Student: The target is GTP cyclohydrolase-2 from Hahella chejuensis.

Target sequence: MSVTYVASCKLPTPFGVFDMHGFQEVGTQKEHIALTLGDIGDGASVLARTHSECLTGDALFSMRCDCGYQLDEALRSIAAEGRGILLYLRQEGRGIGLLNKIRAYNLQDQGADTVEANEQLGFAADMRDYSMCKPMLYHLGISRIRLMTNNPRKVDSLTKLGIEVVERVPLEVGRNPHNRNYLATKAGKLGHLLTTHQDDDYVVAAK

Starting binder: DDDAYLFYRLFLAYLGLSDLLDEGGSSELMRAFFRAMRNYPDPGDAFRALRRAFFRILRREAQ

Structure prediction before any mutation:
Amino acid sequence: MSVTYVASCKLPTPFGVFDMHGFQEVGTQKEHIALTLGDIGDGASVLARTHSECLTGDALFSMRCDCGYQLDEALRSIAAEGRGILLYLRQEGRGIGLLNKIRAYNLQDQGADTVEANEQLGFAADMRDYSMCKPMLYHLGISRIRLMTNNPRKVDSLTKLGIEVVERVPLEVGRNPHNRNYLATKAGKLGHLLTTHQDDDYVVAAK
Amino acid sequence: DDDAYLFYRLFLAYLGLSDLLDEGGSSELMRAFFRAMRNYPDPGDAFRALRRAFFRILRREAQ
């Protein structure tokens, strides 16, 4: 996988002012974003998160997944450390796109699980690809990462792509003491009713 | 401050708008978004620039 660097600018956020870097895949022209904070230095032991786009969770406050909470917590964690990177990967719906994600949700409303819904639409259960991460990290001078993930299999997947992961850092949703009660109450009560295999860190085992 | 929140929401809006376009149009919108962020220190002006680019591209794709 090759990417072309496109541009950078500052992105003010509620969590801090990040450097925002745009990349484009060679061939497909898909865009990906990196948000960096602080001095990367020698590029070693950089706190990192790979986040697959989830428009409904990230921007529309959906309670059907934890994606938006995971994005917020990753950005909070990077800001608290003062140094890190978030890779925002444009692979909505585990790689099937927004409209097919909506179709899959309709099938799940009718009783299918996440895997069954994707298969009924003619897709693999997880079509996500992380191969763009290595050239993006290389461009930004990052050689070794501390990966924020709750799934050790995601560490293995990135390692097979040649990304040096030196530590797995659990992603703690609801860490902010000022809003922890609200987030834990809302996520806990509704999340159990709606969520199966919707976690961004979930990697479907190859058969 | 409110401006930081508005810039963050503008970034999320860009992501959603780009998903509505074909790959060529989405690529063009990305470049327009970065230009808007660099050229307009006010989030309202940046949004209006992004909106103009989006509708220009969308109108062209509808042909």

All structures and outcomes here are computed predictions, not measurements, and real binding may differ.

Would the binder mutant E23→S + R38→Y outcompete the starting sequence?

Tutor: Plausibly not; they are predicted to be evenly matched. Position 23 only grazes the target's T28, Q29 and E31 either way, and the new tyrosine loses arginine's faint contact with a target strand. The starting binder remains the parent sequence, the one that further edits build on.

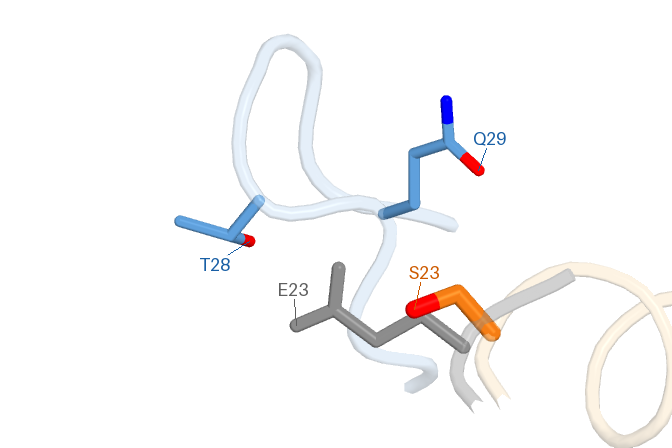
E23→S near target T28 and Q29, with the old side chain gray, the new one orange and target residues blue. Each close-up shows one of several predicted models, with close polar atoms joined by dashes; the text goes by what most predictions agree on, which may be fewer bonds.

Student: How does binding shift, if at all, with A4→K + E23→Q?

Tutor: It isn't predicted to shift. Lysine loosens alanine's contact with target P12 and T13, while glutamine hydrogen-bonds to the backbone of target T28 and rests against Q29. The two effects may cancel, and neither edit is kept.

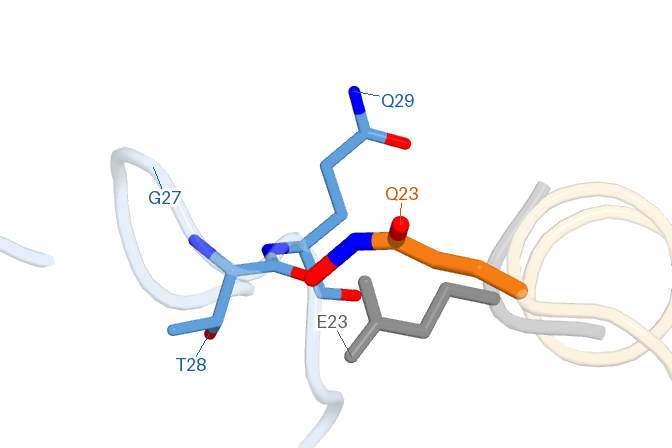
E23→Q beside target G27, T28 and Q29.

Student: Does Y5→W + S27→Y + M30→V strengthen, weaken or preserve binding?

Tutor: It weakens it greatly, by this prediction. In the parent sequence, S27 hydrogen-bonds to target Q24 and E31, and M30 lies on target V6, G22 and E31. A bulky tyrosine and a short, branched valine may spoil that fit, but the mutant cannot be placed reliably, so the cause is uncertain.

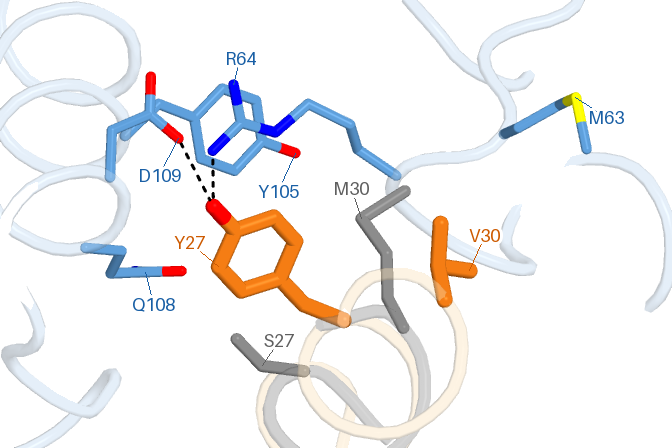
S27→Y + M30→V, with the old binder overlaid on the new pose, near target M63, R64 and Y105.

Student: Tell me what F11→Y + M37→E does to affinity.

Tutor: It sharply lowers predicted affinity. The binder's F11 and M37 share a greasy patch around target L11 and M20. Burying a hydroxyl and a charge there is probably costly, though there is no trustworthy pose to show it. The parent sequence stands.

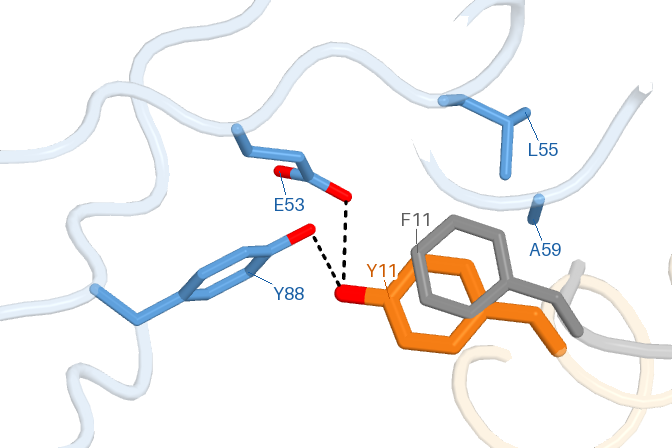
F11→Y, with the old binder overlaid on the new pose, near target E53, L55, A59 and Y88.

Student: Would D22→R + S26→A be a gain or a loss?

Tutor: A large predicted gain, and this becomes the parent sequence. Alanine gives up serine's hydrogen bond to target E31, which binder S18 now bonds instead, and binder Y8 gains one to target D72. Loop position 22 has no lasting contact before or after, so the contacts don't readily explain so large an effect.

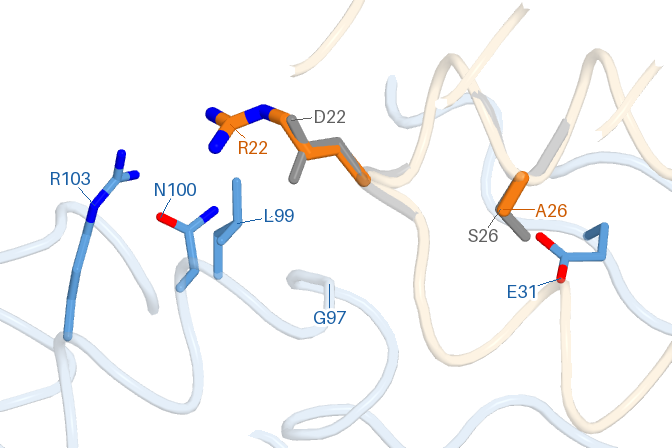
D22→R + S26→A, with the old binder overlaid on the new pose, near target E31, G97 and N100.

Student: Would F7→W + D19→S + M30→F outcompete the parent sequence?

Tutor: Yes, it is expected to, and all three edits carry forward. Phenylalanine keeps methionine's contacts with target V6 and E31 and adds G22, F23, Q24 and I33 across the strands. Serine gives up a salt bridge to target R90 but removes a negative charge beside target E53. Tryptophan stays on target P12. Broader packing or reduced repulsion could be responsible.

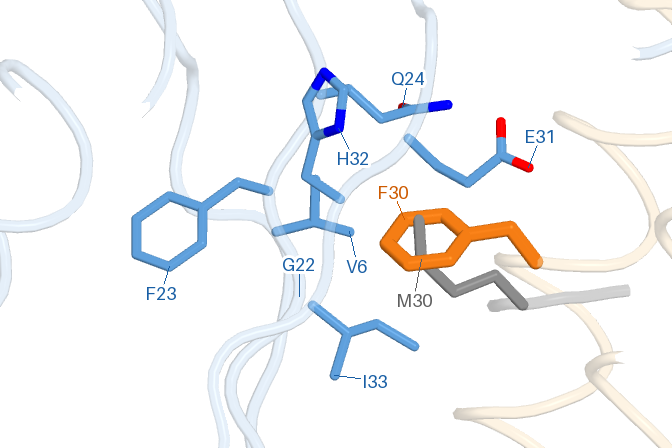
M30→F against target V6, G22, F23, Q24, E31 and I33.

Student: How does binding shift with R31→Y + F34→L?

Tutor: It shifts downward in the prediction, so both edits are dropped. Tyrosine preserves the hydrogen bond to target Q24. Binder F34, however, covers target A7, S8, C9, M20, G22 and I33, whereas leucine reaches only V6. Losing that broad ring is the likelier cause.

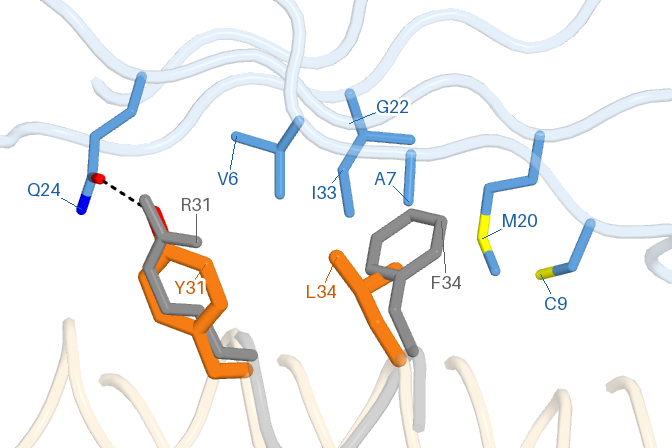
R31→Y + F34→L near target V6, C9, M20, Q24 and I33.

Student: What is your best estimate for Y5→R + G16→E?

Tutor: Predicted binding is preserved, and the parent sequence stays. Glutamate forms a salt bridge with target K186 where glycine had no stable contact, while position 5 stays peripheral. Binder F11 loses target I33, which may offset the new pairing.

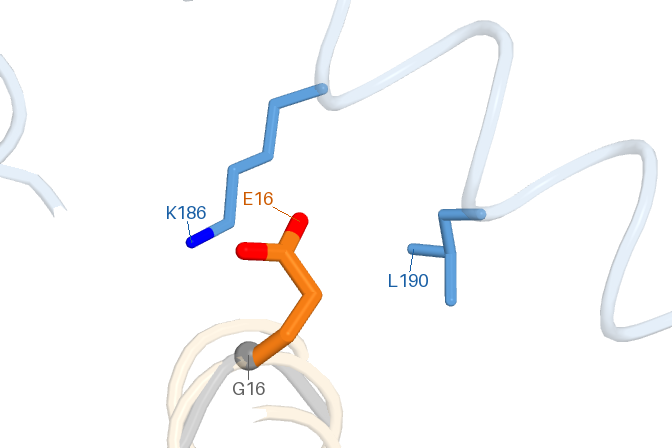
G16→E, with the old binder overlaid on the new pose, near target K186 and L190.

Student: Tell me what S19→V + E23→N does to affinity.

Tutor: It lowers modelled affinity a great deal. Valine settles against target L98 where serine made only light contacts, and position 23 remains marginal. Binder Y8 and S18 lose their hydrogen bonds to target D72 and E31, respectively. Valine's branching suits helices poorly and may disturb this one, but its effect isn't separable from asparagine's.

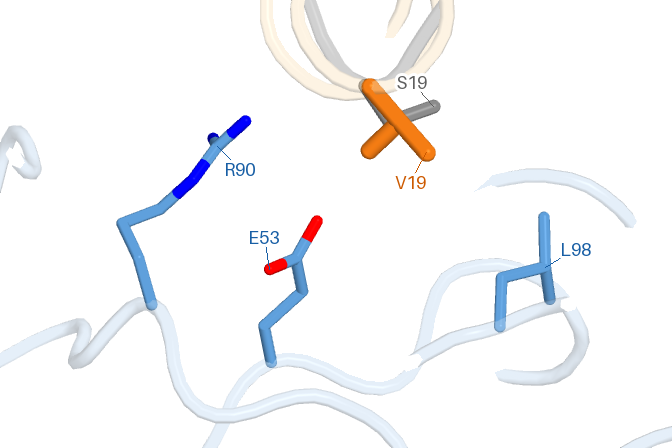
S19→V, with the old binder overlaid on the new pose, near target E53, R90 and L98.

Student: Would Y5→R + G44→R be a gain or a loss?

Tutor: A slight predicted gain, making this the parent sequence. Position 5 still only brushes target P14, and position 44, on the third helix, has no stable target contact. Binder M37 regains target L11, but the edited residues' own contacts offer no explanation.

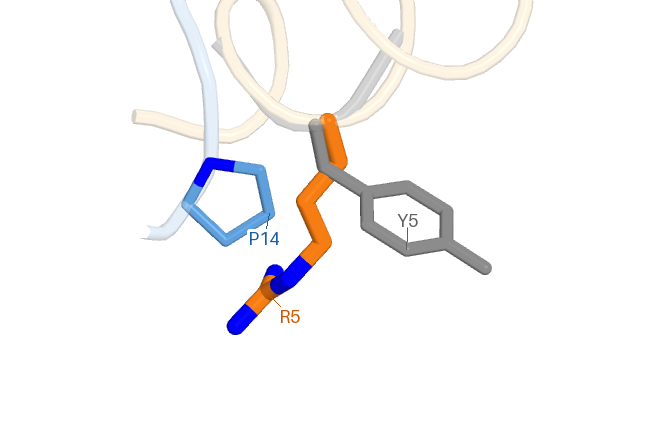
Y5→R beside target P14.

Student: Would W7→V + R9→I + L15→G outcompete the parent sequence?

Tutor: No, it is predicted to lose badly. Valine still meets target P12, and position 9 stays unengaged. Glycine removes leucine's packing against target Y88 and tends to loosen helices, making it the leading suspect among the three.

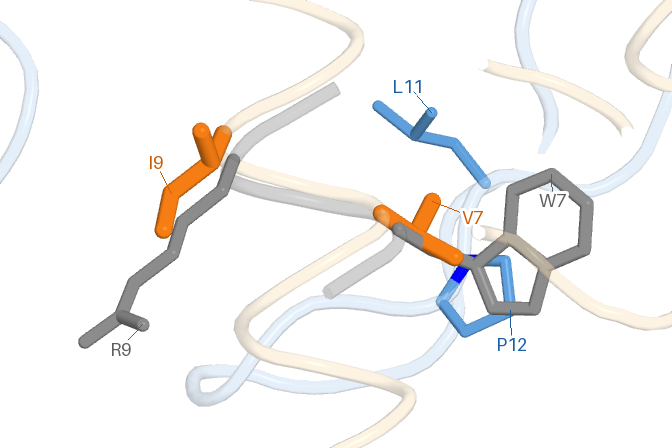
W7→V + R9→I with target L11 and P12.

Student: How does binding shift, if at all, with W7→F + A26→S + F30→M?

Tutor: No shift is predicted, so the parent sequence stays. These restore starting residues: phenylalanine holds target P12, serine bonds to target E31 again, and methionine covers most of the same strand surface. That hints that D22→R and D19→S mattered in the earlier gains, perhaps by removing negative charge, though neither is tested alone.

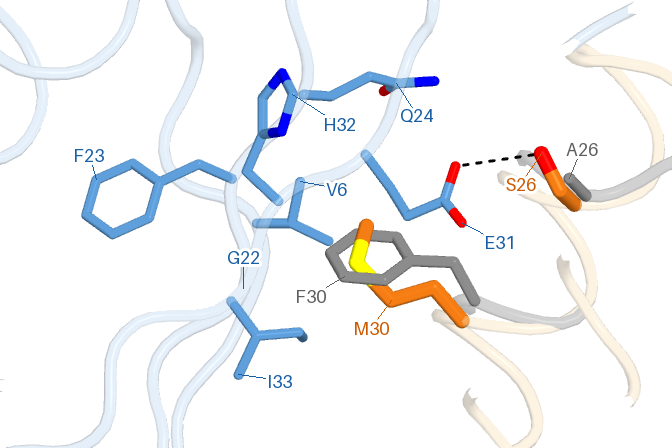
A26→S + F30→M near target V6, G22, Q24, E31 and I33.

Student: Does Y8→W + S18→Q strengthen, weaken or preserve binding?

Tutor: It preserves it, by this prediction, and isn't kept. Tryptophan trades tyrosine's hydrogen bond to target D72 for added packing on target L11 and L71. Glutamine keeps a bond to target R90 and exchanges R94 for E53. Both look like even trades.

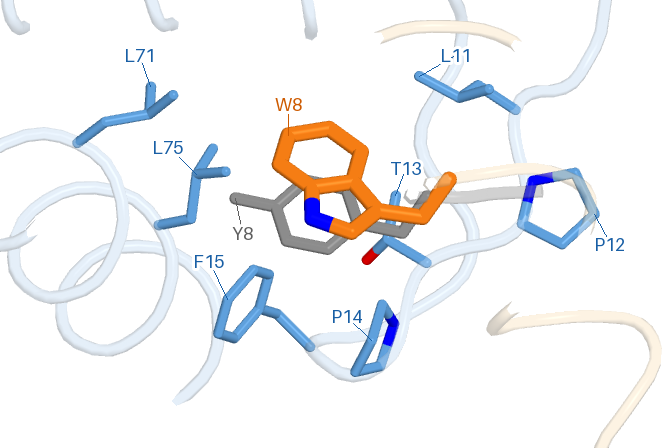
Y8→W among target L11, T13, P14, F15, L71 and L75.

Student: Tell me what S19→W + M37→F does to affinity.

Tutor: It lowers expected affinity steeply. Phenylalanine touches the same target residues as methionine, while tryptophan reaches target E53, E92, G97 and L98. Meanwhile binder Y8, F11 and Y14 lose contacts with target D72, L35 and I33, respectively. Either larger side chain may be nudging the first helix out of position.

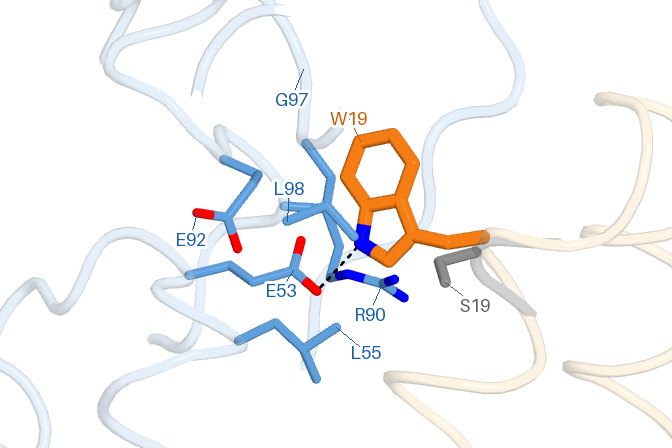
S19→W, with the old binder overlaid on the new pose, near target E53, E92, G97 and L98.

Student: Would L12→K + G16→E be a gain or a loss?

Tutor: Neither, as modelled. Replacing two largely unengaged residues, lysine forms a salt bridge with target D72, and glutamate bonds to the backbone of target D58 and A59. The cost of stripping water from these charges may cancel the benefit. The parent sequence stays.

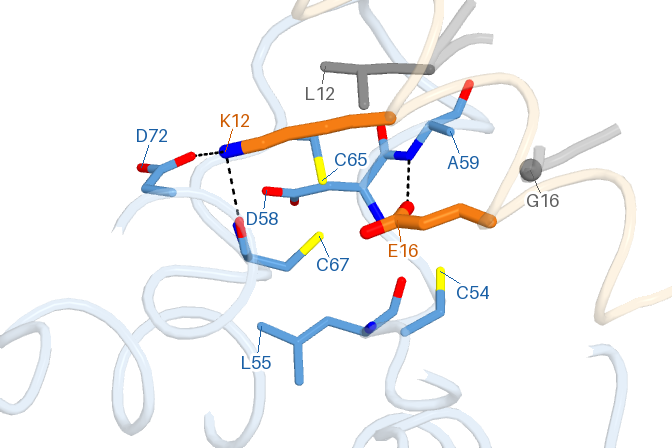
L12→K + G16→E near target D58, A59, C65, C67 and D72.

Student: Would S19→F + R38→T outcompete the parent sequence?

Tutor: Plausibly not; the prediction has them level. Phenylalanine adds packing around target E53, L55, K101 and Y105, while threonine loses arginine's bond to the backbone of target S8. Neither is kept, but bulk alone at position 19 evidently cannot explain the earlier losses.

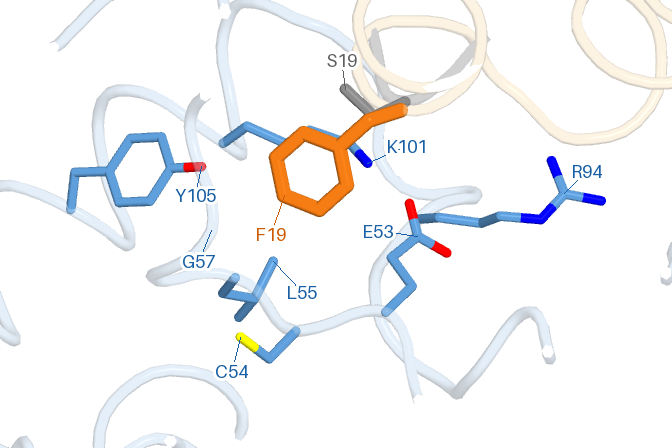
S19→F among target E53, C54, L55, K101 and Y105.

Student: How does binding shift with R9→E + L17→Y + R22→K?

Tutor: Predicted binding doesn't move, and neither does the parent sequence. Position 9 remains unengaged, tyrosine only skims target L60, and lysine, like arginine, holds a positive charge near target G95 and G97. Such light contact probably explains the tolerance.

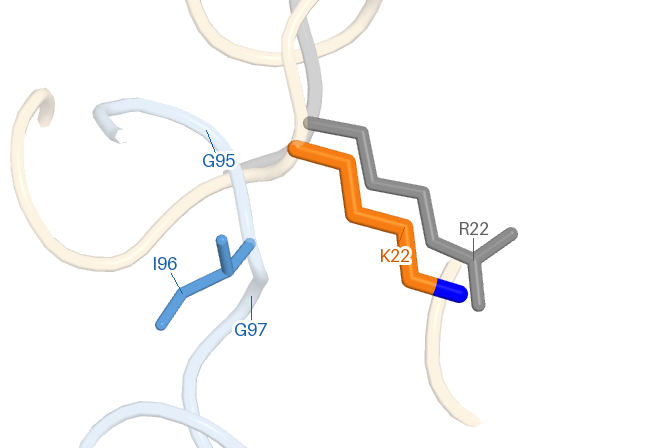
R22→K beside target G95, I96 and G97.

Student: What is your best estimate for R9→Q + L12→K?

Tutor: Binding is preserved, by this prediction. Glutamine finds no stable partner, and lysine again pairs with target D72 where leucine only grazed target L71. That salt bridge seems to bring little net benefit, and the edits aren't kept.

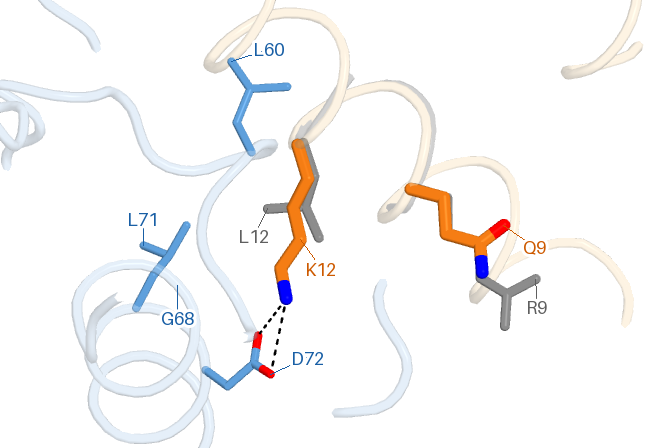
R9→Q + L12→K near target L60, G68, L71 and D72.

Student: Which design comes out best overall?

Tutor: The one carrying Y5→R + F7→W + D19→S + D22→R + S26→A + M30→F + G44→R, which is predicted to bind far better than the start.

Its sequence: DDDARLWYRLFLAYLGLSSLLREGGASELFRAFFRAMRNYPDPRDAFRALRRAFFRILRREAQ

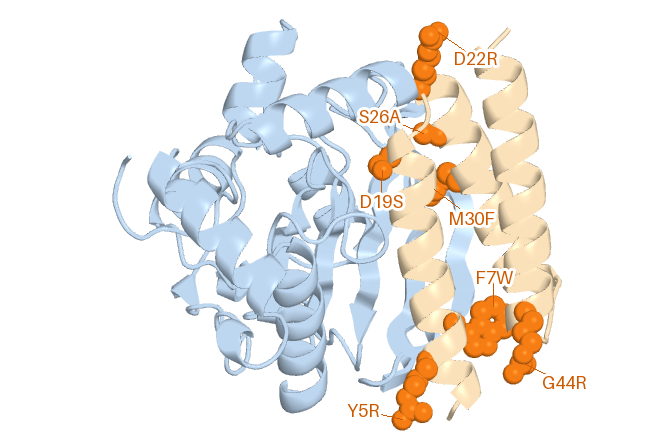
The whole final complex, with the target pale blue, the binder pale orange and side chains that differ from the start as orange spheres.

Student: What does this target want from a binder?

Tutor: The predictions favor a hydrophobic face against the target's strands, with binder F11, F33, F34 and M37 gathered around target M20, and phenylalanine or methionine at 30. They also favor aromatic rings at binder 7 and 8 against the target's P12 to F15 stretch, and leucine at 15 against target Y88. Around these, binder S18 hydrogen-bonds to target R90, and binder S27 and R31 to target Q24. The best designs have a neutral residue at 19 and a positive one at 22, though that evidence comes from grouped edits.

With the same caution, the predictions argue against polarity at 11 and 37, smaller side chains at 15 and 34, tyrosine at 27 with valine at 30, and valine or tryptophan at 19. Extra salt bridges from 12 or 16 bring no predicted advantage, so keeping the hydrophobic face intact comes first.